# Side chain by side chain: a minibinder for a rhodanese domain

The target was a rhodanese domain-containing protein from Bacillota.

Target sequence: MILTYINSGDFMYDDILQHIHNPQTLIIDLRDEFSFRQLHLKNAINIPGDDLKSQIPYLPHDKLLYFICDTGKTAKKMAEQCQQLGFQCQYFPHSFQSLLILKNEQYF

Starting minibinder: HHSESQKEIVNMGLDGLETMAKMLAKMNVSGEARERIKAALETLEEYKKDVEDKGLRERYKEALRQFIKAIKADGFDTTFAEGFLNFLSSQ

Structure prediction before any mutation:
Amino acid sequence: MILTYINSGDFMYDDILQHIHNPQTLIIDLRDEFSFRQLHLKNAINIPGDDLKSQIPYLPHDKLLYFICDTGKTAKKMAEQCQQLGFQCQYFPHSFQSLLILKNEQYF
Amino acid sequence: HHSESQKEIVNMGLDGLETMAKMLAKMNVSGEARERIKAALETLEEYKKDVEDKGLRERYKEALRQFIKAIKADGFDTTFAEGFLNFLSSQ
């Protein structure tokens, strides 16, 4: 049940909702390409986690890098590591599945 | 400290720098930049063999410093390389 990650009070999602349409945020979906093609947030780009190392010199330093993944664990790790390398980073600390409560054409 | 997290960050920076340097090697660069790209790649290859080796790290940092200077003189963006050098220097 989605209630394991979401109270009806919306605080868990306030942060990510501000970023989906924000031109100063680059949302990076770390899931594999197949999962991304099936369903992904609007404006997100796909960089599977194993590919991030080779893509990192091309990522912008003047935007917030916002990581999402299947469970939140890889997103946290990548955000922390990229922060150490000089990027501005945040992450979605929950599963991609928990975002499905937001499923409509405005966000997906 | 030499946690798995620290080694992963070093390897991430090395892979990114390797990608950047190889791309620059394919471009029309000054003779100085070409020399420093080659040195950066050579010292990077040695440092990857043991990222906890302080001597290899210092040799790589010096090559990276010279690489940054040379490609900046050629007009290239050095923001990523500088960030990686700063990380290595904080260790």

Nothing was measured in a lab: every structure and outcome here is a computer prediction.

## 1. D15L

D15, on the binder's first helix, rested against target K53. With D15L, the mutant was predicted to bind more loosely than the starting design, which remained the current lead.

Leucine still lay against K53, so the contacts alone did not explain the drop. Aspartate's negative charge may have complemented the lysine even without a salt bridge.

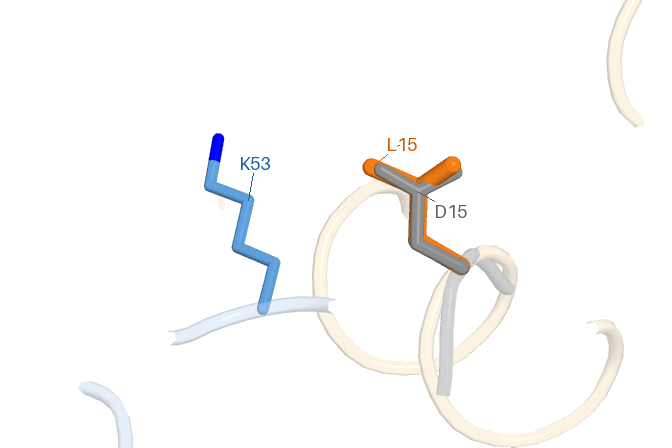
D15L beside target K53, with the old side chain in gray, the new one in orange and the target in blue. These views use one predicted model apiece and draw its polar contacts as dashes; the discussion ignores those that don't recur across predictions.

## 2. E8T

Binder E8, also on helix 1, formed a salt bridge with target K77 and a hydrogen bond with target Q81. In the prediction, E8T seemed to hurt binding badly.

The mutant could not be placed on the target with confidence. Threonine is short and uncharged, and probably could not reach either polar partner.

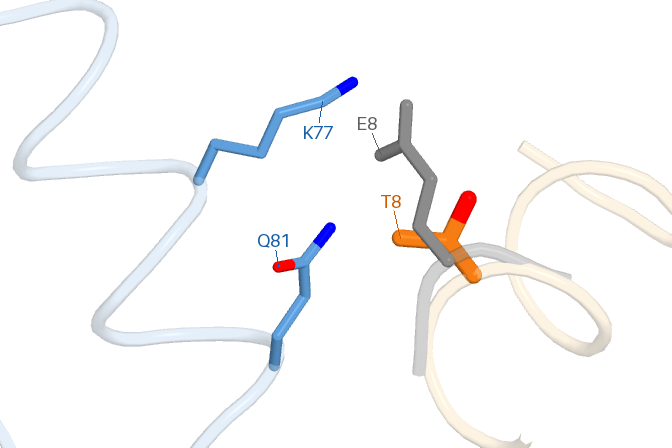
E8T with target K77 and Q81.

## 3. I9T

Next door, binder I9 sat against Q81, Q84 and L85 on a target helix. The computed verdict on I9T was a gain, and this mutant became the current lead.

Threonine stayed in contact with Q84 and L85 and added a hydrogen bond to Q84. It branches like isoleucine but is smaller and carries a hydroxyl, which likely suited a patch lined with glutamines.

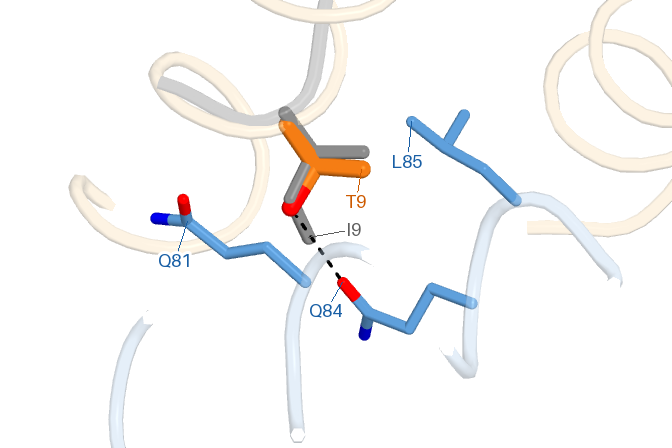
I9T with target Q81, Q84 and L85.

## 4. G16Y

Binder G16, on helix 1, had begun with a backbone hydrogen bond to target K53, but in the current lead it only grazed target K53, I56 and P57. Under G16Y, predicted binding was far worse.

No reliable complex emerged. Glycine lets a helix lie very close to its partner, and a tyrosine ring probably had nowhere to go.

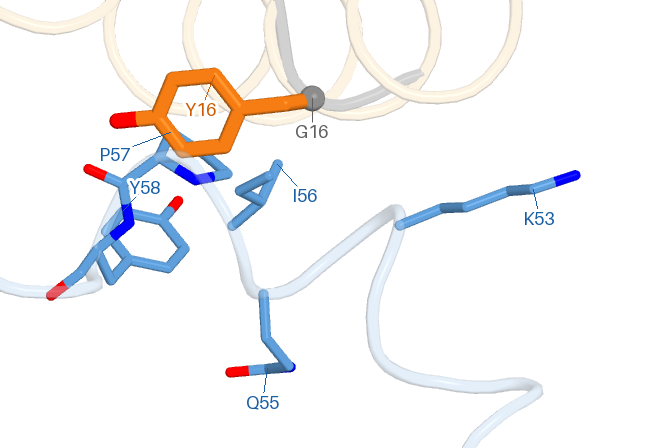
G16Y overlaid on the earlier design's pose, near target K53, I56 and P57.

## 5. F80K

F80, on binder helix 4, nestled against the target's I56, P57 and F87. Checked in silico, F80K looked like a major downgrade.

The binder's placement became uncertain. Lysine would put a charge among nonpolar side chains, likely a costly substitute for a phenyl ring.

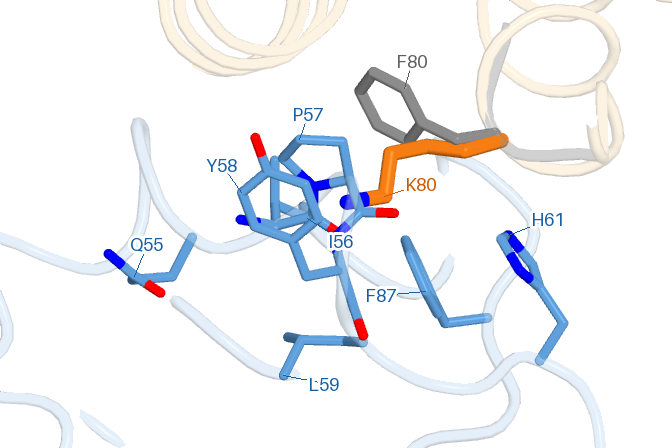
F80K overlaid on the earlier design's pose, near target I56, P57 and F87.

## 6. F80I

F80I offered the same target patch, I56, P57 and F87, a branched hydrocarbon in place of the binder's ring. The call on predicted binding was strongly unfavorable.

Again there was no trustworthy bound arrangement. Being hydrophobic was apparently not enough, perhaps because isoleucine lacks phenylalanine's reach and flat face.

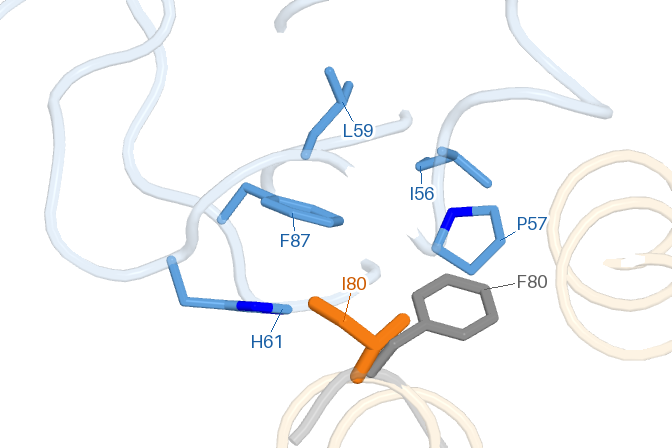
F80I overlaid on the earlier design's pose, near target I56, P57 and F87.

## 7. G16A

G16A added a single methyl group where the binder's glycine brushed target K53, I56 and P57. The result was predicted to be a far looser binder than the current lead.

This mutant had no dependable docking position either. That alanine fared badly, as tyrosine had, suggested there was no room for even the smallest addition.

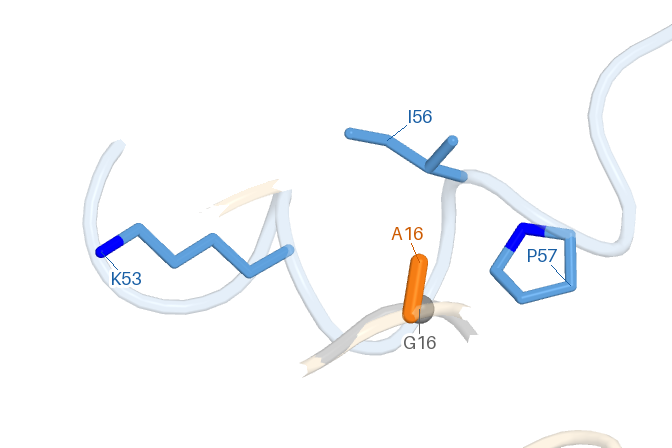
G16A with target K53, I56 and P57.

## 8. F80L

F80L replaced the binder ring lying on target I56, P57 and F87 with leucine, which branches farther from the backbone than isoleucine. The change appeared to hurt modelled binding severely.

The prediction did not settle on a complex. Moving the branch point presumably could not make up for the missing aromatic surface.

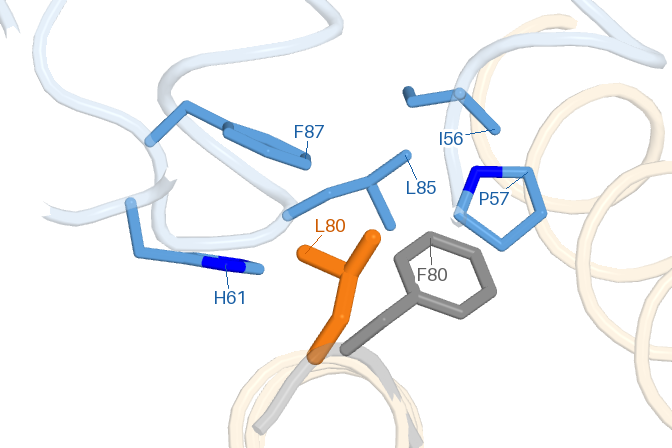
F80L overlaid on the earlier design's pose, near target I56, P57, L85 and F87.

## 9. Q6Y

Binder Q6, early in helix 1, had no consistent contact with the target. For Q6Y, the computed verdict was neutral, and the change was not kept.

Tyrosine found no lasting partner either. The position probably lay outside the working interface, where a large ring mattered little.

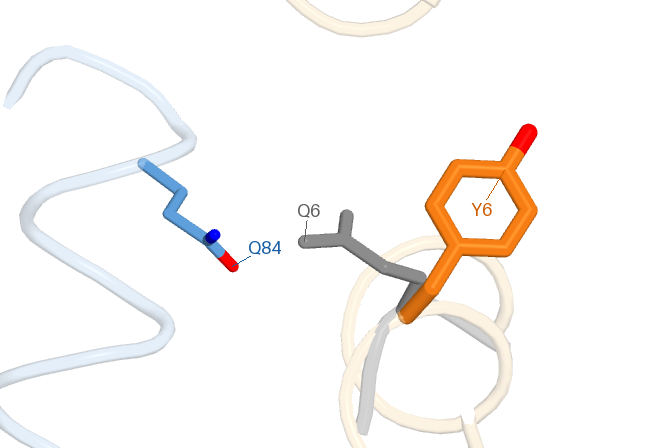
Q6Y with target Q84.

## 10. M23R

Farther along helix 1, binder M23 only skimmed target Y58. Under M23R, predicted binding was far better, and the current lead now carried I9T and M23R.

Arginine settled against Y58. Elsewhere, binder T9 picked up contact with target Q81, while binder T19 lost its contact with Y58. Arginine's flat, charged tip can interact favorably with an aromatic ring, which may explain the gain, though a shift in the helix's seating could also have contributed.

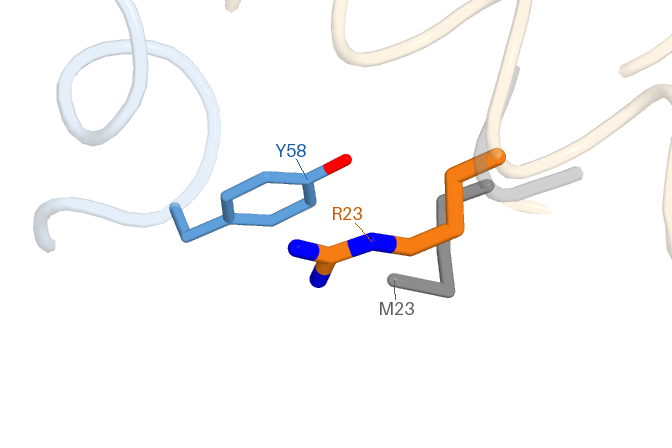
M23R with target Y58.

## 11. M12L

In the current lead, binder M12 reached from helix 1 to target I56, M78, Q81 and L85. In silico, M12L looked like an upgrade, and it was carried forward with I9T and M23R.

Leucine kept I56, Q81 and L85 and traded M78 for target K53. Being more compact and less flexible than methionine, it may have fitted between the target's helices while giving up less freedom of movement.

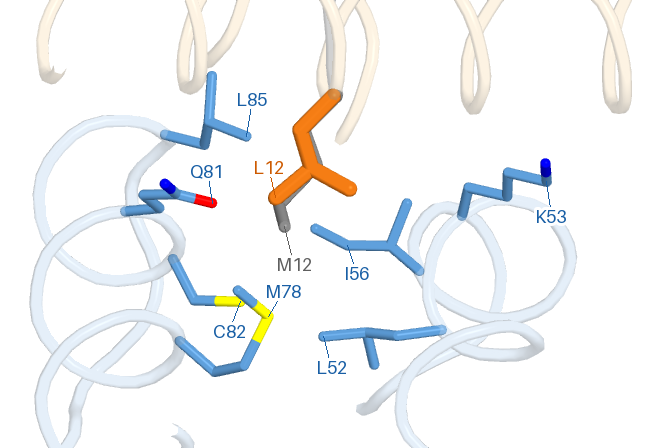
M12L among target K53, I56, M78, Q81 and L85.

## 12. F80W

F80W put a larger aromatic group where the binder's phenylalanine met target I56, P57 and F87. Its computed effect on binding was strongly unfavorable.

Tryptophan kept those partners and also touched target H61, so lost contacts were not the explanation. The bulkier ring may have strained the fit around it. Touching more of the target did not make a better design.

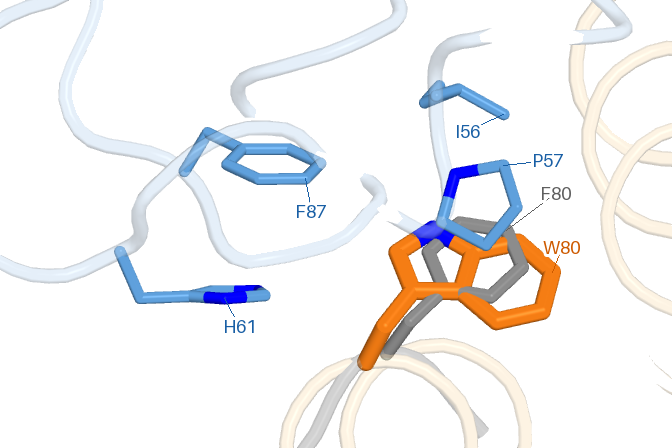
F80W with target I56, P57, H61 and F87.

## 13. T9L

Binder T9 lay against target Q81, Q84 and L85 and hydrogen-bonded to Q84. With T9L, the mutant was expected to bind much more loosely than the current lead.

No convincing complex was found. Leucine's side chain cannot make that hydrogen bond, but neither could the original isoleucine, which had still docked. Shape therefore probably mattered too: threonine and isoleucine branch right beside the backbone, whereas leucine carries its bulk farther out.

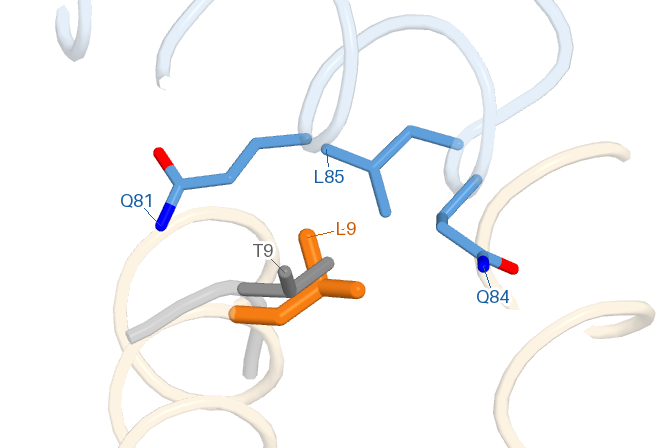
T9L with target Q81, Q84 and L85.

## 14. R23H

Binder R23 leaned on target Y58. In the prediction, R23H seemed roughly neutral for binding, so arginine stayed.

Histidine formed a hydrogen bond with Y58 instead. The tyrosine could apparently be engaged in more than one way by a side chain ending in a flat, polar group.

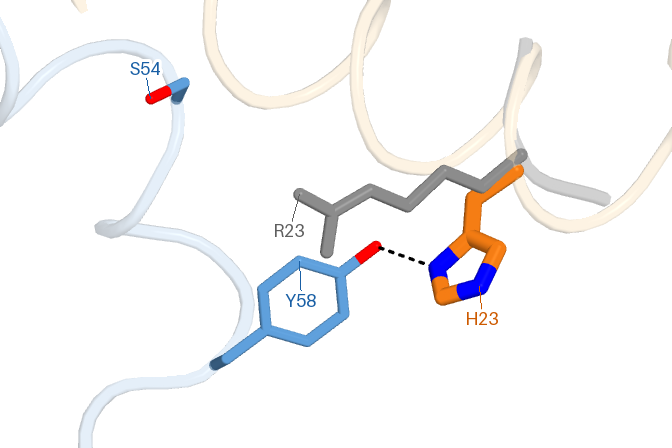
R23H with target S54 and Y58.

## 15. T79N

T79, on binder helix 4, touched H61 in a target loop. The modelled verdict on T79N was neutral, and the current lead kept its threonine.

Asparagine also rested on H61, suggesting that either small polar side chain could serve there.

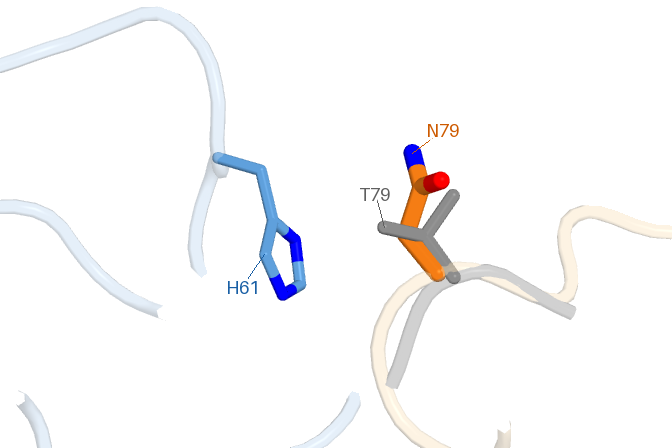
T79N with target H61.

## 16. R23I

R23I swapped the binder arginine lying against target Y58 for a short, branched hydrocarbon. Under this change, predicted binding was far worse.

The mutant had no well-defined position on the target. Isoleucine offers neither arginine's reach nor histidine's hydrogen bonding, so it likely left Y58 unengaged.

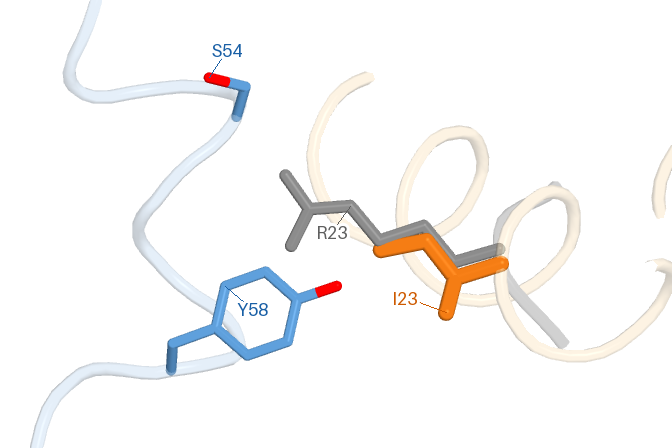
R23I with target S54 and Y58.

## 17. F80L

F80L came up again, now in a binder carrying M23R and M12L, where F80 still sat on target I56, P57 and F87. Checked computationally, it looked like a steep downgrade.

As before, no reliable complex emerged. The gains on helix 1 apparently could not compensate for losing the ring on helix 4.

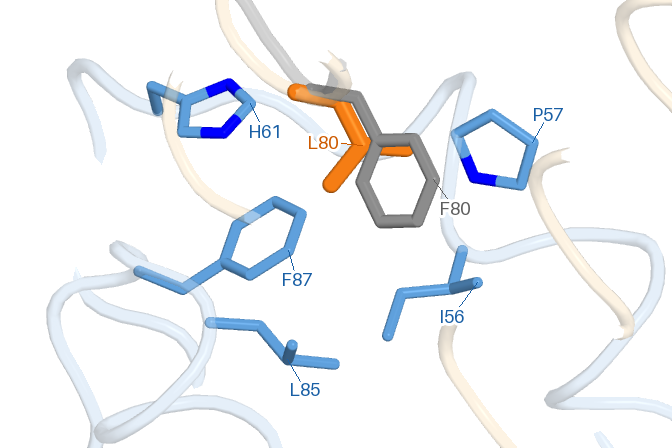
F80L overlaid on the earlier design's pose, near target I56, P57, H61 and F87.

## What this target wants from a binder

The best design of the series combined I9T, M12L and M23R. It ranked far above the start, with a confidently predicted interface.

Final sequence: HHSESQKETVNLGLDGLETMAKRLAKMNVSGEARERIKAALETLEEYKKDVEDKGLRERYKEALRQFIKAIKADGFDTTFAEGFLNFLSSQ

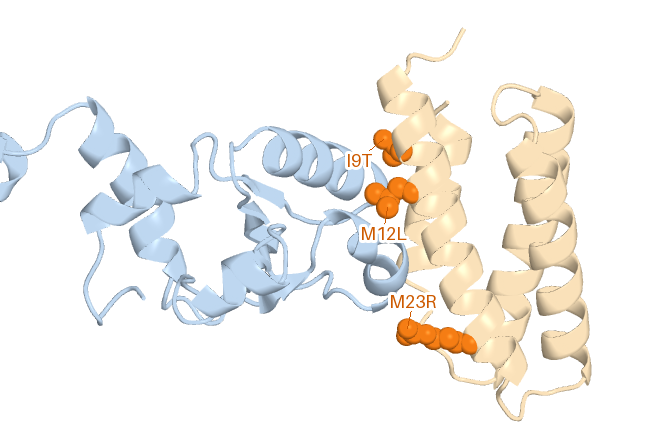
The final complex, with the target in pale blue, the binder in pale orange and the side chains that differ from the start as orange spheres.

On binder helix 1, the predictions favored leucine over methionine at position 12, against target K53, I56, Q81 and L85. They favored threonine at 9, hydrogen-bonded to target Q84, and arginine or histidine at 23, engaging target Y58. They also favored keeping the binder's acidic E8 and D15, which met target Q81 and K53 respectively, although E8's initial salt bridge was absent from the final model.

On binder helix 4, the predictions favored phenylalanine at 80, against target I56, P57 and F87, over every replacement tried. Position 79 accepted threonine or asparagine. The final interface also included binder T19 on target S54, binder M20 on target P57, and binder F84 and F87 on target L85, but these were never varied, so their preferences remained unknown.

The predictions argued against adding a side chain at binder G16, and against charged, aliphatic or larger residues at F80. They also disfavored threonine at 8, leucine at 9 or 15, and isoleucine at 23. Overall, they favored closely fitted hydrophobic side chains at 12 and 80, glycine at the close approach, and polar partners for the target's lysines, glutamines and tyrosine.